The target is a MarR family transcriptional regulator from Halobacteria.

Target sequence: MSTSERRLTVPNEIASPQAKLVYLAVHVTDEPTVTRLQQLLGLSKLTLLPLLASLDDRDLVRRTEDGYVGR

Starting nanobody, numbered sequentially rather than by an antibody scheme: QVQLVESGGGLVQAGGSLRLSCAASGSISDILAMGWYRQAPGKQRELVAAINSFGNTNYADSVKGRFTISRGNAKNTVYLQMNSLSVEDTAVYYCAALAAGPTVYWRGGYDFNYWGQGTQVTVSS

This is the structural model for those sequences.
Amino acid sequence: MSTSERRLTVPNEIASPQAKLVYLAVHVTDEPTVTRLQQLLGLSKLTLLPLLASLDDRDLVRRTEDGYVGR
Amino acid sequence: QVQLVESGGGLVQAGGSLRLSCAASGSISDILAMGWYRQAPGKQRELVAAINSFGNTNYADSVKGRFTISRGNAKNTVYLQMNSLSVEDTAVYYCAALAAGPTVYWRGGYDFNYWGQGTQVTVSS
């Protein structure tokens, strides 16, 4: 079991609680694949992927081969 | 900052029902998830139910089918409907919230960063 602690601030420019939660999930999840993010958030890809793309466009997350990483 | 106030606890006979309420105040637009934890004497605090900003819910296996978490008309209130209560549900129940603030700490799973004072639920046989 990992005991590492992560600290971050969710930027105010992210307007919605939904987008804020996605941003947080990407930054705090080990190996944040799209599948893992779907499971954590309870979302379909139809809902999740546009939110991730919007965050990526704003340089708040970055797309990787199978998922995302926090910026 | 977010403040959380629980209500609805009390004494109930086994097989009975209770509804807990939690009202959040302060910077409520920053709330990303809310939930309920409980702690019985001599036991570790455990997650009971949570609901996130998408409206998706999660339950402990021990309460599935008996407890329902829901959100009130305003985003700042959550409820826990507890049916078919047994003595093993006796605990202090805590409302918790994950809110975006100056710092969010993470150690694994959802780490809620705001907590209420707790409300006692006692189930008599």

All structures and binding outcomes here are computed predictions, with no experimental measurements behind them.

## Step 1: Y105→R

The model suggests that Y105→R, in CDR3, leaves affinity about where it was. The tyrosine rests against target E5 and R7, whereas the arginine gives up R7 and forms a salt bridge with E5. Binder W106 loses its backbone hydrogen bond to target R6 but picks up target L40. Gains and losses appear to cancel, and the starting design remains the template.

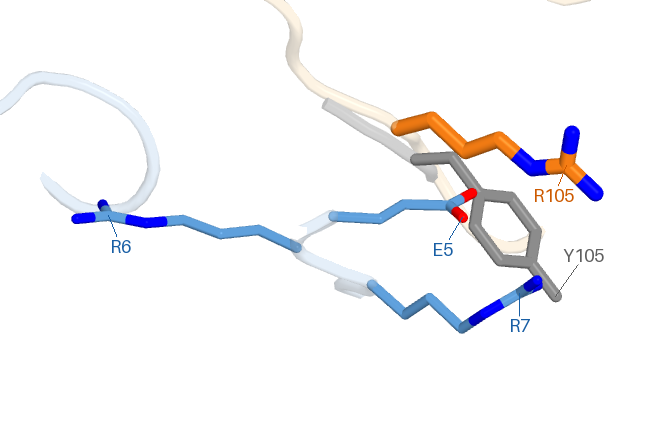
Y105→R beside target E5, R6 and R7, with the old side chain in gray, the new one in orange and target residues in blue. Only one of the repeated predictions is pictured each time, with dashes for its possible hydrogen bonds; the text goes by what most predictions agree on, which may be fewer bonds.

## Step 2: F54→Q and N56→V

The predicted verdict on F54→Q with N56→V, both in CDR2, is greatly reduced binding. In the template, F54 lies against target Q18, L21, L43 and L51, and N56 hydrogen-bonds to the backbone of target L41 and G42. The variant cannot be placed reliably. Losing either the ring on a largely hydrophobic patch or the hydrogen-bonding amide could be responsible.

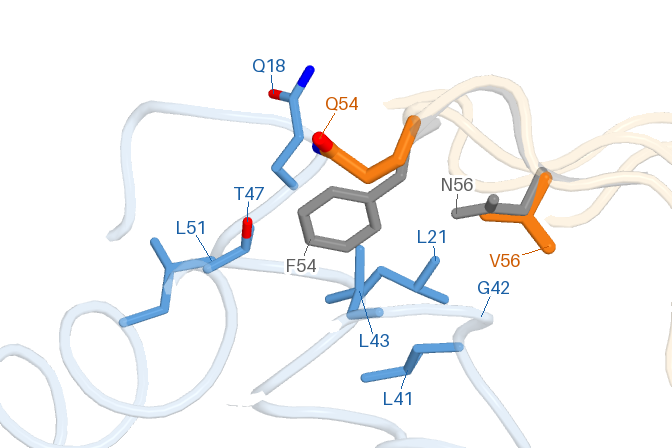
F54→Q and N56→V laid onto the template's pose, near target Q18, L21, L41, G42 and L43.

## Step 3: L98→P and Y105→S

Predicted binding with the CDR3 changes L98→P and Y105→S worsens sharply. Beforehand, L98 contacts target L24 and Y105 contacts target E5 and R7; afterwards, no dependable complex emerges. Proline may remove hydrophobic contact and distort the loop, while serine offers neither tyrosine's surface nor arginine's charge. Their effects cannot be separated.

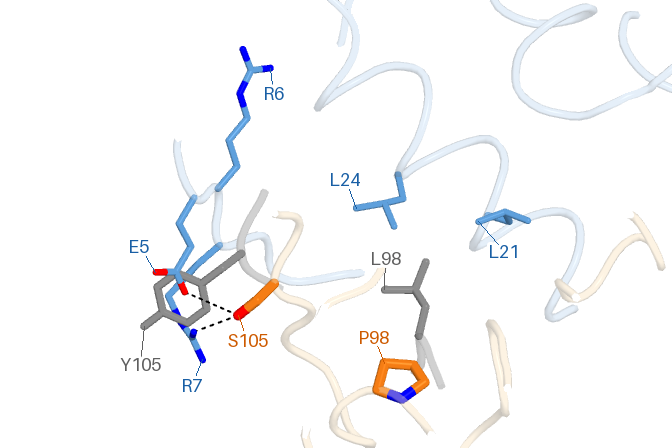
L98→P and Y105→S with target E5, R6, R7, L21 and L24.

## Step 4: S53→D

The model suggests that S53→D, in CDR2, leaves affinity lower than before. S53 hydrogen-bonds to target Q18 through its backbone, and the variant's placement is uncertain. Aspartate could in principle keep that bond, so its added charge or bulk is the likelier difficulty.

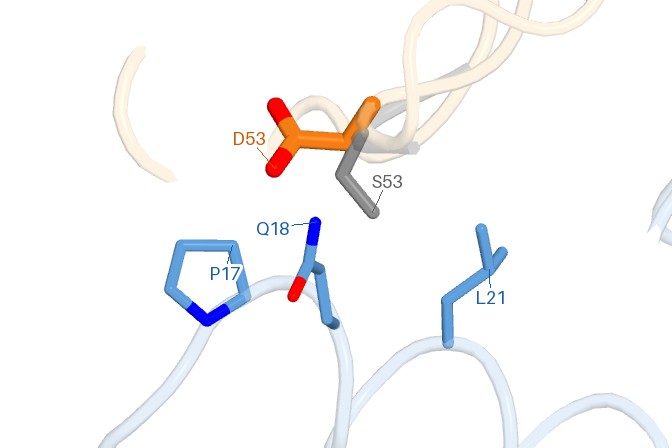
S53→D near target P17, Q18 and L21.

## Step 5: F54→T and G101→S

The computed verdict on F54→T in CDR2 with G101→S in CDR3 is much weaker binding. G101 only grazes target T9 and V10, whereas F54 covers target Q18 and several leucines. The variant has no trustworthy pose. As in step 2, loss of the aromatic ring is a plausible cause, although neither step isolates it.

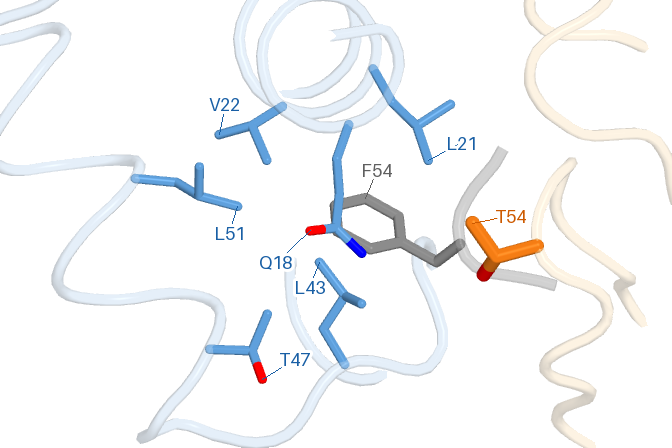
F54→T among target Q18, L21, L43 and L51.

## Step 6: I31→N

Modelled binding with I31→N, in CDR1, worsens greatly. I31 has no consistent contact with the target and the variant's position is unresolved, so contacts do not explain the result. The isoleucine may support the shape of its loop in a way that polar asparagine cannot.

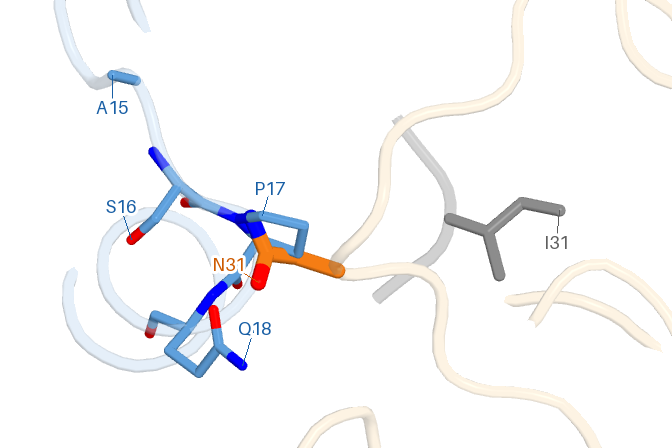
I31→N superimposed on the template's pose, with target A15, S16, P17 and Q18.

## Step 7: G108→P

The model suggests that G108→P, in CDR3, raises affinity. The glycine makes no lasting contact, while the proline sits against target R6. Elsewhere, binder F112 gains contact with target L40, and binder F54 loses target L21. Proline may help by adding surface and stiffening the loop. This variant becomes the template.

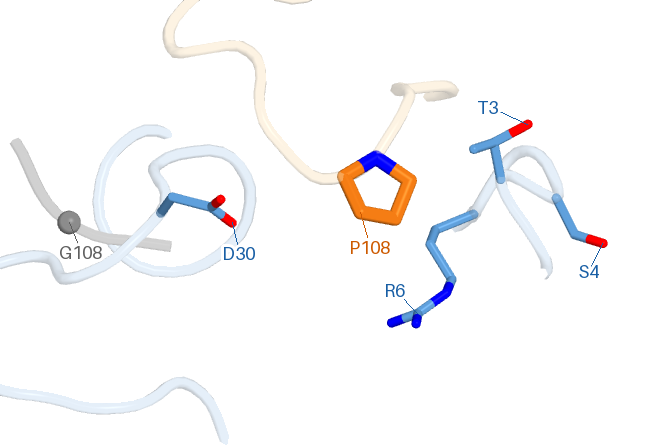
G108→P near target T3, S4, R6 and D30, with the earlier binder laid onto the new pose.

## Step 8: A33→L

The predicted verdict on A33→L, in CDR1, is improved binding. Alanine scarcely reaches target L21, whereas leucine meets target L40, probably filling space beside this hydrophobic helix residue. Binder P102 also gains a backbone hydrogen bond with target V10. The change is carried forward.

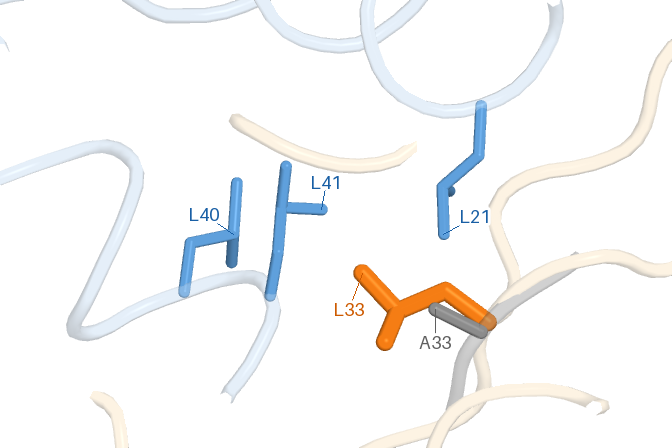
A33→L with target L21, L40 and L41.

## Step 9: L32→S

Predicted binding with L32→S, in CDR1, falls steeply. L32 lies against target K20 and L21, and the serine variant yields no reliable arrangement. A small polar side chain probably cannot replace leucine's contact with the target leucine and the hydrocarbon stem of the lysine.

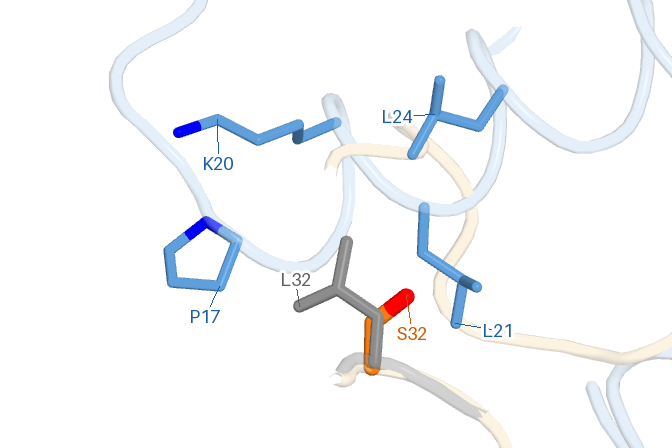
L32→S laid onto the template's pose, beside target P17, K20, L21 and L24.

## Step 10: W106→I

The model suggests that W106→I, in CDR3, leaves affinity roughly unchanged. Isoleucine keeps the backbone hydrogen bond to target R6 and contacts with target R6, H27 and V28, but loses R7 and L8. Binder G109 and D111 gain backbone bonds to target V28, perhaps offsetting packing lost at binder A100, V104 and P108. The aromatic ring appears dispensable, though the template retains W106.

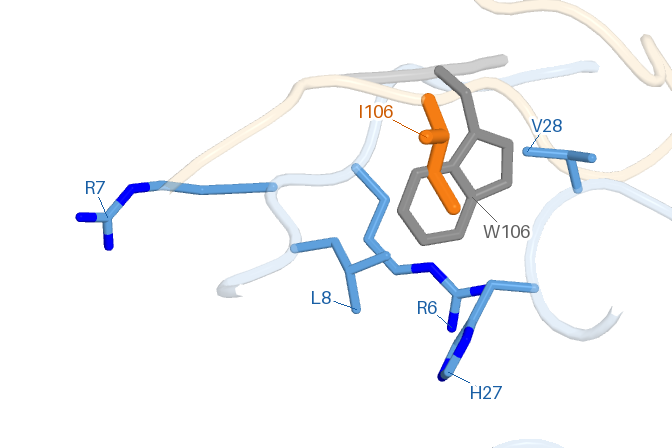
W106→I with target R6, R7, L8, H27 and V28.

## Step 11: P102→Y and W106→D

The computed verdict on P102→Y with W106→D, both in CDR3, is severely reduced binding. In the template, binder P102, V104 and W106 pair backbone to backbone with target V10, L8 and R6. This pairing disappears, and the new residues only brush the target. Aspartate probably suits the site less well than hydrophobic tryptophan or isoleucine, but the tyrosine may also contribute.

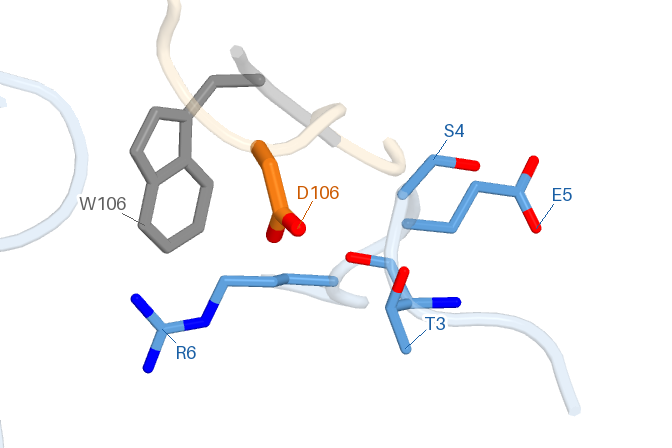
W106→D near target T3, S4, E5 and R6, with the earlier binder laid onto the new pose.

## Step 12: D111→S

Modelled binding with D111→S, in CDR3, holds about level. A salt bridge to target R36 gives way to contact with target L40. Binder F54 and N56 gain target L21 and L43, respectively, while binder L47 loses target L40. The salt bridge seems replaceable, but the template keeps D111.

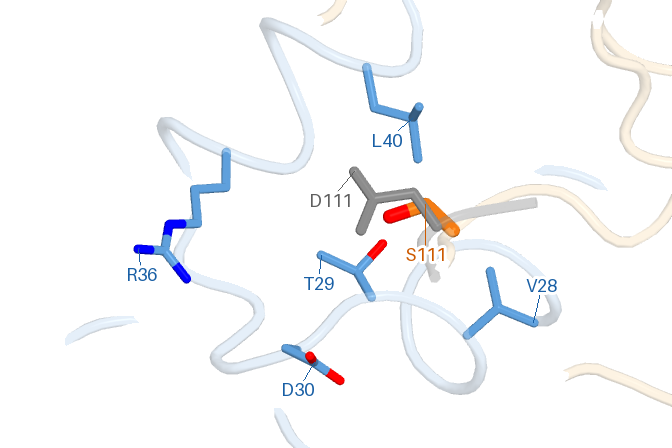
D111→S with target V28, D30, R36 and L40.

## Step 13: R107→T

The model suggests that R107→T, in CDR3, lowers affinity. Arginine makes only marginal contact with target E5, as threonine does with target T3. Binder L47 and A100 lose their contacts with target L40 and K20, respectively. The cost may come from these indirect shifts or from removing a positive charge near the glutamate.

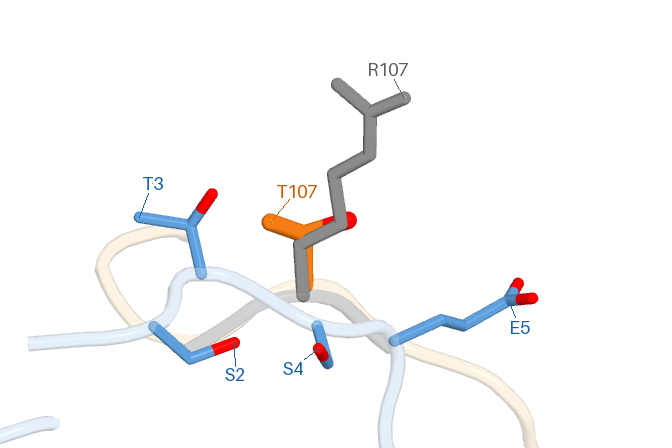
R107→T near target S2, T3, S4 and E5.

## Step 14: A50→V

The predicted verdict on A50→V, in CDR2, is stronger binding. Alanine hardly reaches target L40, while valine packs against it, with no other contacts gained or lost. The extra methyl groups probably tighten the hydrophobic fit around the leucine that binder L33 also meets. V50 joins the template.

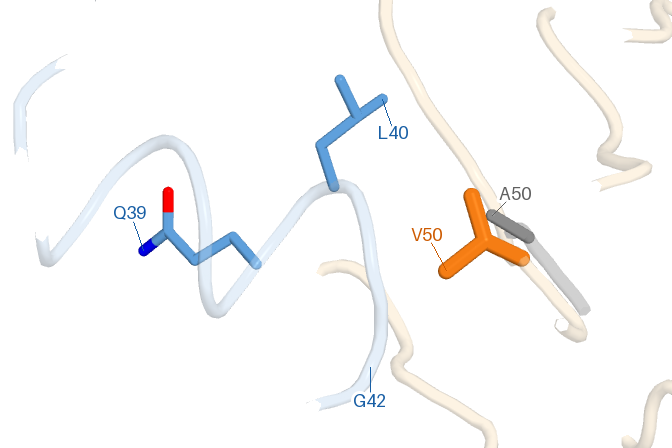
A50→V beside target Q39, L40 and G42.

## Step 15: Y110→I

Computed binding with Y110→I, in CDR3, worsens greatly. Both side chains merely skim target V28, so direct contact does not account for the drop. Binder P102 loses its backbone bond with target V10, while binder R107 gains a hydrogen bond to target S4. The tyrosine may help hold CDR3 in shape.

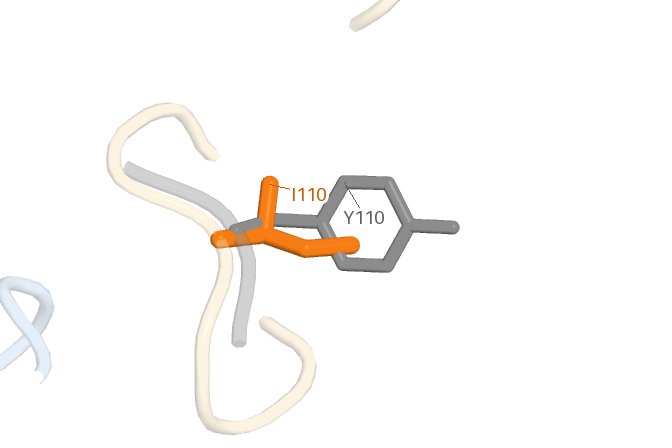
Y110→I, with no target residue close enough to be drawn.

## Step 16: T57→L and G101→E

The model suggests that T57→L in CDR2 with G101→E in CDR3 leaves affinity higher than before. Old and new residues alike only graze the target, position 57 at target G42 and position 101 at target V10. Binder T103 gains contact with target R7, and binder A100 loses target K20. These shifts do not clearly explain the gain, and neither change can be credited alone. Both enter the template.

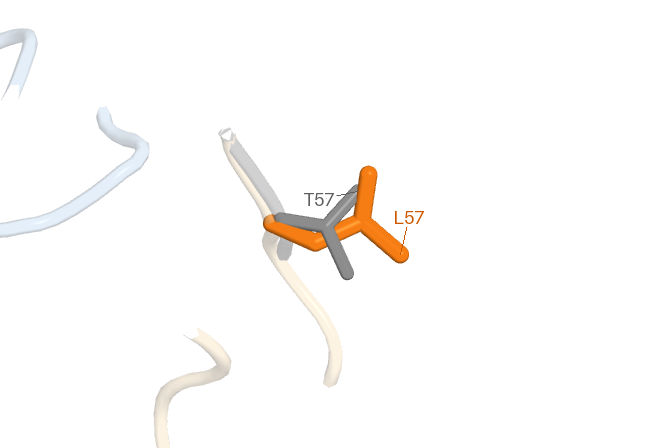
T57→L, with no target residue near enough to appear.

## Step 17: N58→L and P102→Y

The predicted verdict on N58→L in CDR2 with P102→Y in CDR3 is greatly reduced binding. Leucine touches target Q39 and G42 but cannot make asparagine's hydrogen bond to the Q39 backbone. Tyrosine keeps the backbone bond with target V10 and adds contact with target T9, while binder L47 loses target L40. The missing hydrogen bond or the loss of proline's rigidity could be responsible. P102→Y also accompanies the large drop in step 11, but is never tested alone.

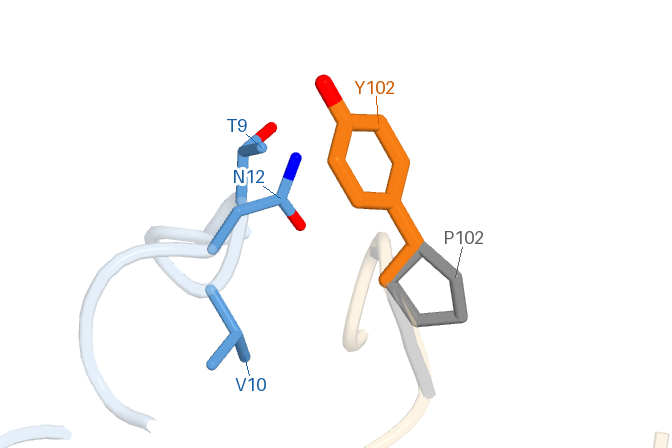
P102→Y with target T9, V10 and N12.

## What the target wants from a binder

The best design is the template from step 16, which carries A33→L, A50→V, T57→L, G101→E and G108→P. It is predicted to bind far better than the start, with a confidently modelled interface.

Final sequence: QVQLVESGGGLVQAGGSLRLSCAASGSISDILLMGWYRQAPGKQRELVAVINSFGNLNYADSVKGRFTISRGNAKNTVYLQMNSLSVEDTAVYYCAALAAEPTVYWRPGYDFNYWGQGTQVTVSS

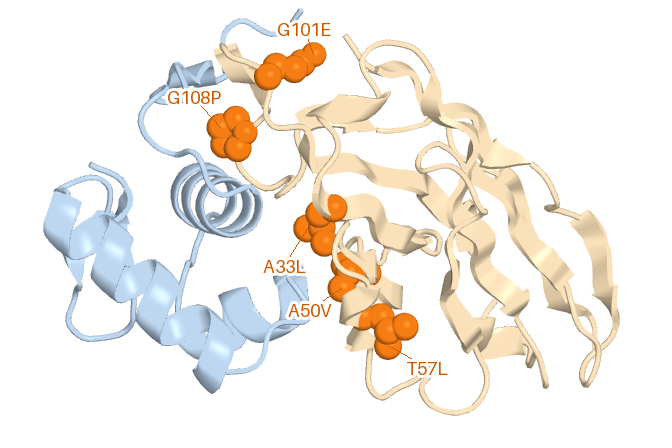
The whole final complex, with the target in pale blue, the binder in pale orange and side chains that differ from the start as orange spheres.

The predictions favor hydrophobic coverage of the target's helical leucines. Binder L32 and L33 cover target L21, binder L98 and V104 cover target L24, and binder L33, L47, V50 and F112 gather around target L40. Larger aliphatic side chains are preferred to alanine at binder positions 33 and 50. Nearby, the ring of binder F54 rests on target P17 and Q18, while binder N52 and N58 supply amides that bond to the backbone of target L41 and Q39.

They also favor a CDR3 that pairs with the target's strand, through the backbones of binder P102, V104 and W106. Proline at 108 and tyrosine at 110 may support that shape, and arginine is preferred to threonine at 107. Binder position 106 accepts tryptophan or isoleucine, 105 tyrosine or arginine, and 111 aspartate or serine, so the salt bridges at the latter two appear optional. Binder L57 and E101 are favored as a pair.

The predictions argue against small polar replacements for binder I31 and L32, aspartate at 53 and isoleucine at 110, even though positions 31 and 110 make little or no target contact. The disfavored replacements of binder F54, N56, N58, L98 and P102, along with serine at 105 and aspartate at 106, also warrant caution, although that evidence comes only from paired changes.